# Substitutions in a minibinder against a DUF7691 domain-containing protein

The target was a DUF7691 domain-containing protein from Propionibacteriaceae, or possibly one domain of it.

Target sequence: MGRLSLFAISITELRDIFGAAPELAQHLRAITTRQFPTPTEHRHRGTLLGRIGPALKRPIDPPNAPARPTMADCEVLLAGRAVPPERLGYAWQIVLAWLDELSWGRLDLTLTTRQLSDIEFDLARAGLPTSFGMERLFQNNPQLPLRPLPTQRFGYSKNQHVKATAQALSTVISDLSESSIPAAGQVLAFLNQFDNWSARTAETGRPAPDLVAIWTD

Starting binder sequence: YDDISGFPKEVRQLLQPVFVLASREKPPPDQLAYLNKRFKKFSPENKKIAKDYLFKNLSEEELSKVAYVLQ

The two are predicted to dock like this:
Amino acid sequence: MGRLSLFAISITELRDIFGAAPELAQHLRAITTRQFPTPTEHRHRGTLLGRIGPALKRPIDPPNAPARPTMADCEVLLAGRAVPPERLGYAWQIVLAWLDELSWGRLDLTLTTRQLSDIEFDLARAGLPTSFGMERLFQNNPQLPLRPLPTQRFGYSKNQHVKATAQALSTVISDLSESSIPAAGQVLAFLNQFDNWSARTAETGRPAPDLVAIWTD
Amino acid sequence: YDDISGFPKEVRQLLQPVFVLASREKPPPDQLAYLNKRFKKFSPENKKIAKDYLFKNLSEEELSKVAYVLQ
Repeated sequence: MGRLSLFAISITELRDIFGAAPELAQHLRAITTRQFPTPTEHRHRGTLLGRIGPALKRPIDPPNAPARPTMADCEVLLAGRAVPPERLGYAWQIVLAWLDELSWGRLDLTLTTRQLSDIEFDLARAGLPTSFGMERLFQNNPQLPLRPLPTQRFGYSKNQHVKATAQALSTVISDLSESSIPAAGQVLAFLNQFDNWSARTAETGRPAPDLVAIWTD
Repeated sequence: YDDISGFPKEVRQLLQPVFVLASREKPPPDQLAYLNKRFKKFSPENKKIAKDYLFKNLSEEELSKVAYVLQ
């Protein structure tokens, strides 16, 4: 079972995370601290029993390889440095939490690889040019210092392409099979929000959103 | 692949899903059969357009995966 995640956020804003300026970095650290708090050592503090033997001292994480996202992982990302392979999964958990907070909107779809492929076939059969299909979501390299996980696909589409995709998708959606309509309808509804989000960017000083797509299998 | 926007609509509606199937490792047999059923209803002129296009634009490996469509 796979997950397709769509985020409405400018590719420039996404790239600015890596090597973030001080104000953005402070904001991103706050998100990280809130979402991934450091576990508290419980029995090692303030009790008579906390003074007794190693059996009562139980670190929650390994000293040099924590099995969770850490602020050290966060600092590597904020510095724009390459993430070691063994930390890549935890780094991606942090980036997904940041995207969730920063994006204008998010859509998650749970699909098998077969279901995704069948939707792509059905869209093409109904007349959607392949330049607007599901595979296109992953073709543009975001050029981040963060590599995709081995089970992950990652790409983006510029705002103007998103608008063209919504228009094209709207012309074919009534011809799709019943099995494709729920997912295609959710994608179309998500893409249709981009005009409203773009209109609000002048009020906030933020750039117009692009579409960021992540497939995790 | 070469531009198909000038082709008859029914030919474009065949070719686009053929491109999707040609990119897969193992195209589903039911989807190949669906496209073959539509191809068989084409005029001789439209069959030639589709065949000529696919032989020009698909690799030998891609063609082997979708050859059933043209039978």

All structures and outcomes described here were predicted by computation, and none was verified by experiment.

1. The first round made the substitution Asp30→Glu in the binder's second helix, where the aspartate only grazed target Arg114. Predicted affinity was essentially unchanged, and the starting design remained the incumbent. The longer glutamate formed a salt bridge with Arg114, while binder Gln16 lost its contact with target Ala124. The gain and loss may have cancelled, or the salt bridge may have been worth little in competition with water.

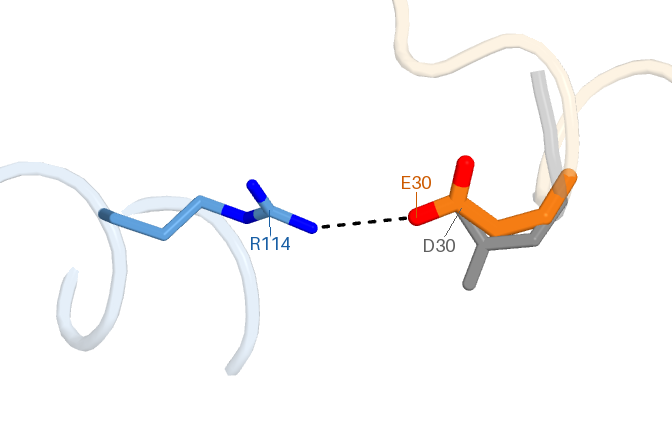
Asp30→Glu beside target Arg114, with the old side chain in gray, the new one in orange and target residues in blue. In every panel, a dashed line is a polar contact in that particular model; the text goes by what most predictions agree on, which may be fewer bonds.

2. Leu21→Phe in the binder's first helix was paired with Gln31→Ile in its second. Both original residues rested against target Phe121, and Gln31 also hydrogen-bonded to target Asp118. The pair was expected to hurt badly. The variant could not be placed reliably on the target, so its contacts were unknown. Isoleucine cannot supply glutamine's side-chain hydrogen bond, and a phenyl ring may have crowded Phe121, but neither effect was tested separately.

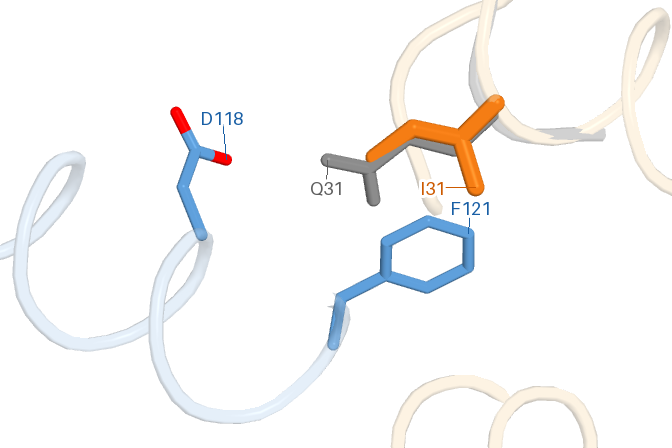
Gln31→Ile, overlaid on the incumbent's pose, with target Asp118 and Phe121.

3. This round combined Gln31→His and Tyr34→Ile in the binder's second helix. Gln31 had contacted target Asp118 and Phe121, and Tyr34 had lain against target Arg125. Predicted affinity was lower. His31 kept a hydrogen bond to Asp118 and packed against both Asp118 and Phe121, while Ile34 met Phe121. Binder Arg24 gained a hydrogen bond to target Ser117 and binder Asp30 a salt bridge to target Arg114, but binder Val20 lost contact with Phe121. Altered packing around that ring may have outweighed the added polar contacts.

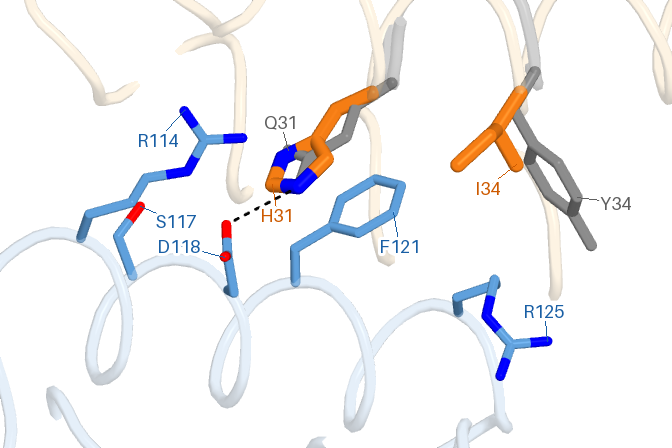
Gln31→His and Tyr34→Ile with target Arg114, Ser117, Asp118, Phe121 and Arg125.

4. Next came Gln13→Thr in the binder's first helix and Leu35→Lys in its second. Gln13 had brushed target Arg125 and Ala126, whereas Leu35 had packed against target Phe121. Predicted affinity fell steeply, and no dependable binding arrangement emerged. A charged lysine in place of a hydrophobic partner of Phe121 was the more plausible cause, since burying a charge is costly, although the threonine may have contributed.

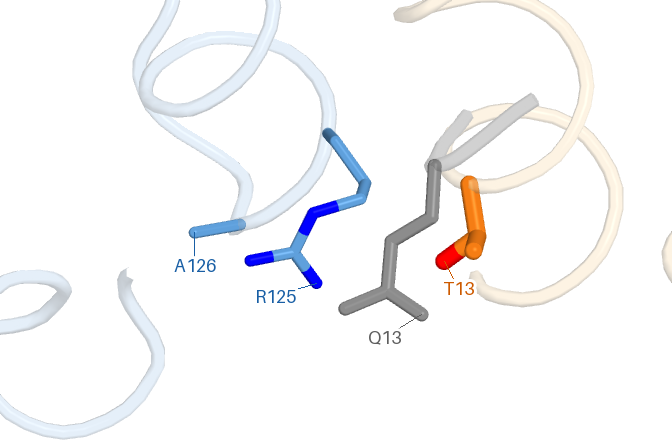
Gln13→Thr, superimposed on the incumbent's pose, with target Arg125 and Ala126.

5. The binder's first helix received Pro17→Met and Val20→Phe. Pro17 had sat against target Phe121, Ala124 and Arg125, and Val20 against target Glu120 and Phe121. Together the substitutions were expected to hurt severely. The binder's position on the target became uncertain. Both changes put larger side chains where compact ones had met the target helix, which suggested that there was little spare room at one or both sites.

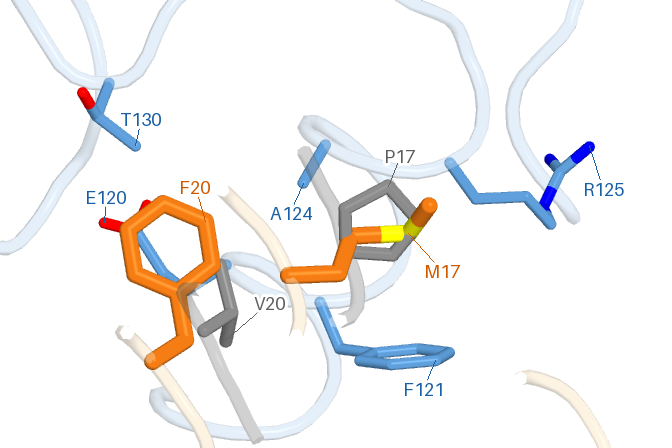
Val20→Phe and Pro17→Met with target Glu120, Phe121, Ala124, Arg125 and Thr130.

6. Ser23→Glu in the binder's first helix was tried with Tyr34→Ile in its second. Ser23 had no consistent target contact, and Tyr34 lay against target Arg125. The combination was expected to help, and it became the incumbent. Glu23 also lacked a lasting contact, while Ile34 retained the packing against Arg125. Binder Gln16 left target Ala124 to meet target Pro129 and hydrogen-bond to the backbone of target Thr130. Binder Arg24 exchanged its hydrogen bond to the backbone of target Ser117 for a salt bridge with target Asp118. The benefit may have come from this resettling of the interface, and could not be assigned to either substitution alone.

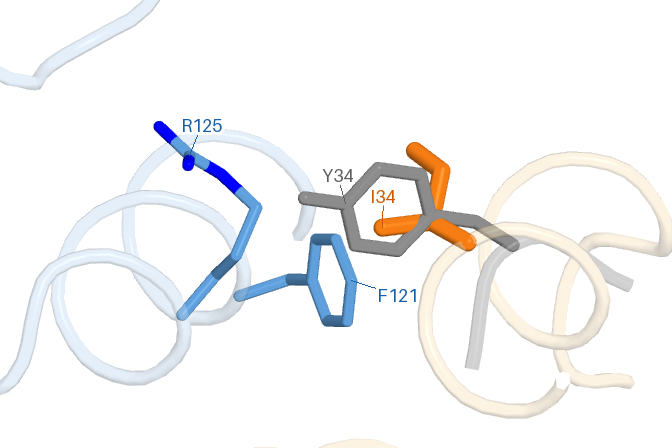
Tyr34→Ile with target Phe121 and Arg125.

7. The reversal Ile34→Tyr was combined with Arg38→Lys, a turn further along the binder's second helix. Both outgoing residues packed against target Arg125, and Arg38 also hydrogen-bonded to its backbone despite the nearby like charge. Predicted affinity was much lower. Tyr34 still met Arg125, but Lys38 held no steady contact. Binder Gln16 lost its grip on target Pro129 and Thr130, while binder Arg24 regained the backbone of target Ser117. Lysine preserved the charge, so arginine's reach and hydrogen-bonding geometry may have mattered, though the reversal could also have been costly.

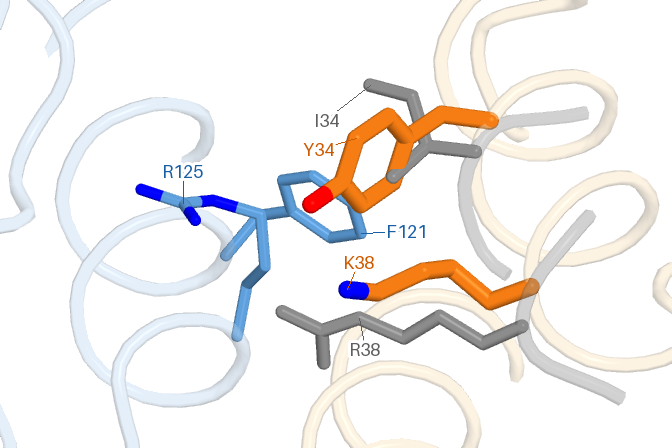
Ile34→Tyr and Arg38→Lys with target Phe121 and Arg125.

8. Phe42→Leu changed a binder loop residue that had no regular contact with the target. Predicted affinity rose, and the substitution was carried forward in the new incumbent. Leu42 likewise stayed out of the interface. Binder Gln16 added a further hydrogen bond to target Thr130 and lost its packing against target Pro129. These contacts did not clearly explain the gain, which may have arisen indirectly through the binder's own packing.

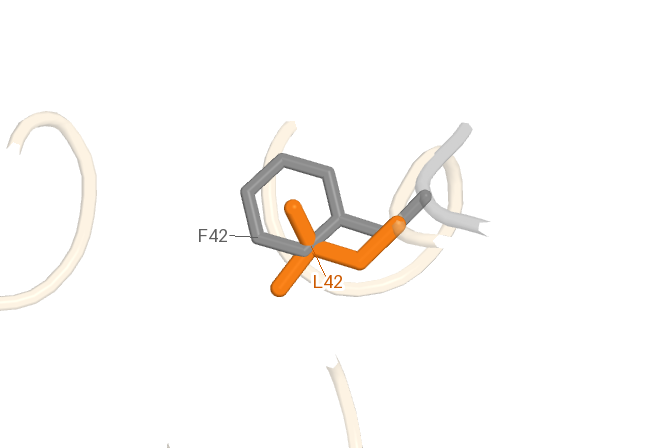
Phe42→Leu, with no target residue near enough to be drawn.

9. Gln31→His was made on its own, replacing the binder glutamine that hydrogen-bonded to target Asp118 and leaned on target Phe121. It was expected to hurt greatly. His31 touched both residues but made no hydrogen bond, and binder Gln16 lost its newly gained bond to target Thr130. The missing bond to Asp118 was probably only part of the reason, because the variant in round 3 had kept it and still fared worse. A rigid ring may have fitted this site less well than a flexible amide.

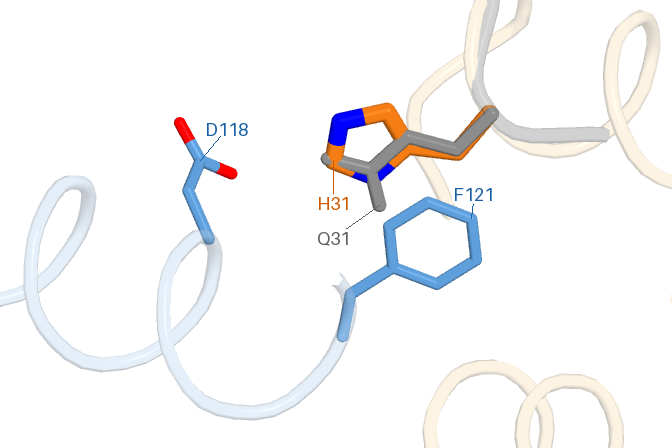
Gln31→His with target Asp118 and Phe121.

10. Gln16→Tyr and Phe19→Leu were introduced in the binder's first helix. Gln16 had hydrogen-bonded to target Thr130, including its backbone, and Phe19 had no persistent target contact. With higher predicted affinity, this variant took over as the incumbent. Tyr16 spread across target Ala124 and the adjoining loop residues Gly127, Leu128 and Pro129, while Leu19 just reached Thr130. Binder Arg24 returned to the backbone of target Ser117, giving up both its salt bridge with target Asp118 and its closeness to the positive target Arg114. Broad aromatic packing against the loop was a likely source of the gain, although the tyrosine was not tested alone.

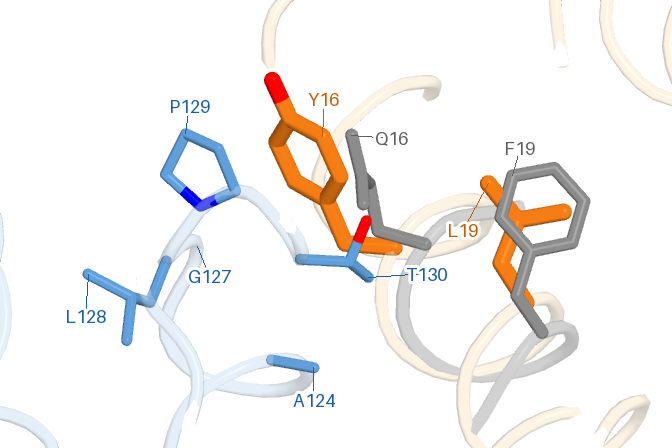
Gln16→Tyr and Phe19→Leu with target Ala124, Gly127, Leu128, Pro129 and Thr130.

11. This round made Tyr16→Glu and Arg38→Leu in the binder. Tyr16 had covered target Ala124 and Gly127 through Pro129, and Arg38 had packed against target Arg125 and bonded to its backbone. The result was a far lower predicted affinity. Glu16 touched target Pro129 and Thr130 and hydrogen-bonded to the latter, but Leu38 found no stable partner. Binder Ile34 picked up Arg125, and binder Arg24 again paired with target Asp118 near target Arg114. These gains apparently could not replace the aromatic packing, the Arg38 contacts, or both, even with the repulsion between Arg38 and Arg125 removed.

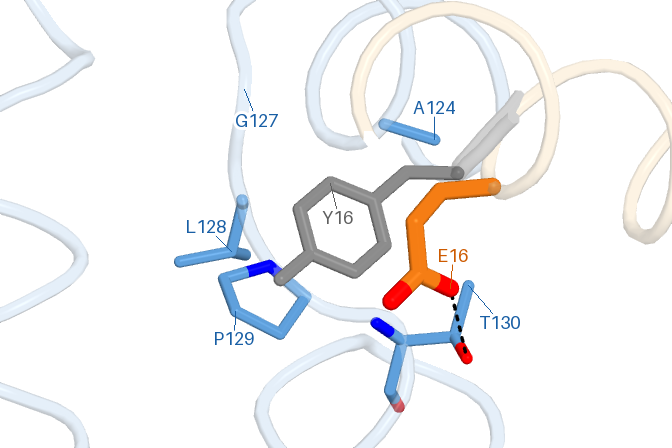
Tyr16→Glu with target Ala124, Gly127, Leu128, Pro129 and Thr130.

12. Tyr16→Ile was coupled with Leu35→Phe. Binder Tyr16 had lain over target Ala124 and the neighbouring loop, and binder Leu35 had adjoined target Phe121. These substitutions were expected to hurt substantially, and they yielded no trustworthy model of the complex. Isoleucine may have been too short to span the loop, or phenylalanine too bulky beside Phe121. As in round 4, the effect of replacing Leu35 could not be separated from that of its companion.

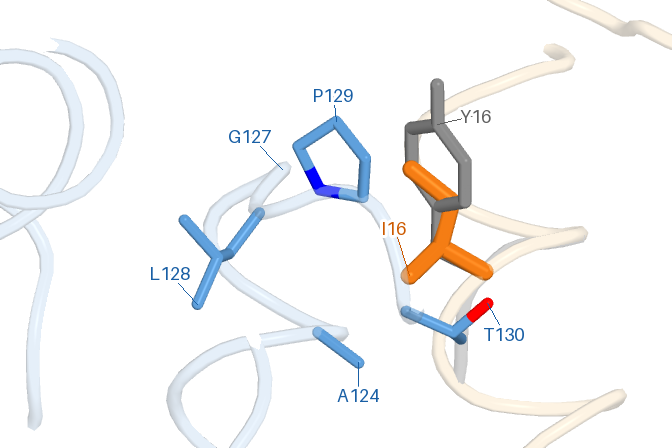
Tyr16→Ile, overlaid on the incumbent's pose, with target Ala124, Gly127, Leu128, Pro129 and Thr130.

13. Tyr16→Phe removed the hydroxyl from the binder ring facing target Ala124 and Gly127 through Pro129. Alongside it, Ile34→Thr replaced a binder residue that by now packed against target Phe121. Predicted affinity dropped. Phe16 retained all of tyrosine's packing partners, whereas Thr34 merely skimmed target Arg125, and binder Arg38 stopped packing against that residue. This pointed to lost hydrophobic contact at position 34, without excluding a role for the tyrosine hydroxyl.

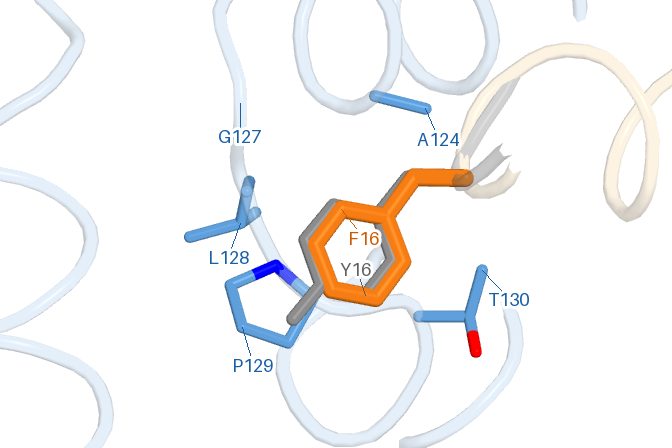
Tyr16→Phe with target Ala124, Gly127, Leu128, Pro129 and Thr130.

14. Gln31→His was tried alone on the current incumbent, in which binder Gln31 still bonded to target Asp118 and touched target Phe121. It was again expected to hurt, though by a smaller margin than in round 9. His31 kept the hydrogen bond and packed against both residues. Binder Asp30 gained a salt bridge with target Arg114, while binder Arg38 lost its packing against target Arg125. Every His31 variant had shed a contact elsewhere, suggesting that accommodating the ring disturbed the wider fit.

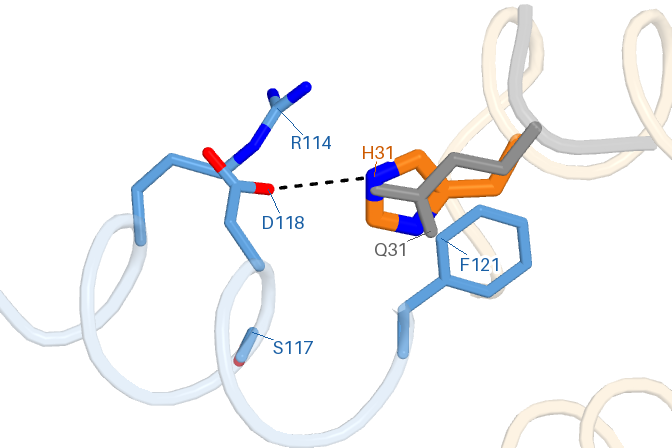
Gln31→His with target Arg114, Ser117, Asp118 and Phe121.

15. Val20→Asn in the binder's first helix was joined by Arg24→Leu in the following loop. Val20 had nestled against target Glu120 and Ala124, and Arg24 had touched target Ser117 and hydrogen-bonded to its backbone. Predicted affinity was sharply lower. No binding position could be assigned with confidence. Making a hydrophobic contact polar and removing a side-chain hydrogen-bond donor were both plausible causes.

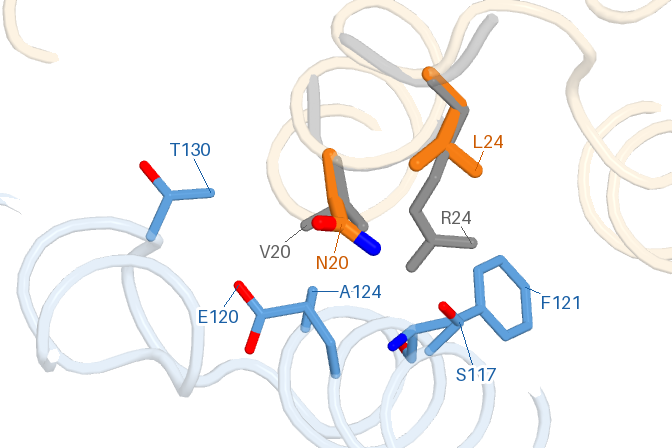
Val20→Asn and Arg24→Leu, superimposed on the incumbent's pose, with target Ser117, Glu120, Phe121, Ala124 and Thr130.

The best design was the incumbent from round 10, carrying Gln16→Tyr, Phe19→Leu, Ser23→Glu, Tyr34→Ile and Phe42→Leu. Its predicted affinity was far higher than that of the starting design, and its interface was modelled with confidence.

Final binder sequence: YDDISGFPKEVRQLLYPVLVLAEREKPPPDQLAILNKRFKKLSPENKKIAKDYLFKNLSEEELSKVAYVLQ

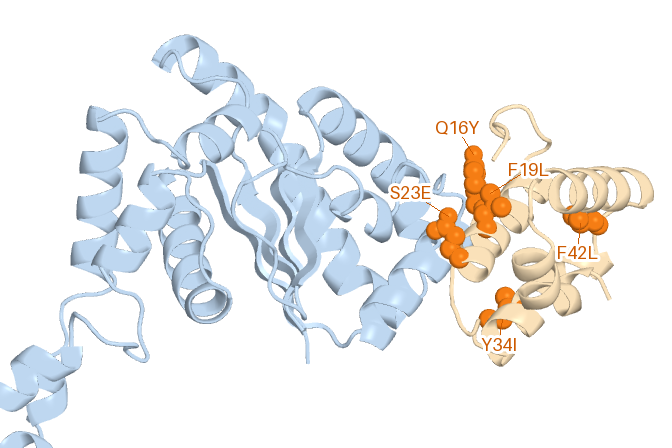
The whole final complex, with the target in pale blue, the binder in pale orange and side chains that differ from the start as orange spheres.

The predictions favored a binder that packed closely around target Phe121 and Ala124 and extended onto the loop from Gly127 to Pro129. Binder Pro17, Val20, Leu21, Ile34 and Leu35 supplied small to medium aliphatic side chains against the target helix, and an aromatic residue at position 16, tyrosine in the best design, covered the loop. The favored polar residues were binder Gln31, facing target Asp118, and binder Arg24 and Arg38, reaching the backbones of target Ser117 and Arg125 respectively. Away from the interface, leucine was preferred to phenylalanine at binder position 42. Only the preferences at 31 and 42 rested on single substitutions, and the rest were inferred from pairs.

The predictions argued against histidine at binder position 31. With less certainty, they disfavored extra bulk at 17, 20, 21 or 35, polar or charged side chains at 20, 34 or 35, glutamate or isoleucine at 16, and replacement of Arg24 or Arg38. An added salt bridge to target Arg114 never came with higher predicted affinity, so the modelling favored preserving the packing and backbone hydrogen bonds over collecting charge pairs.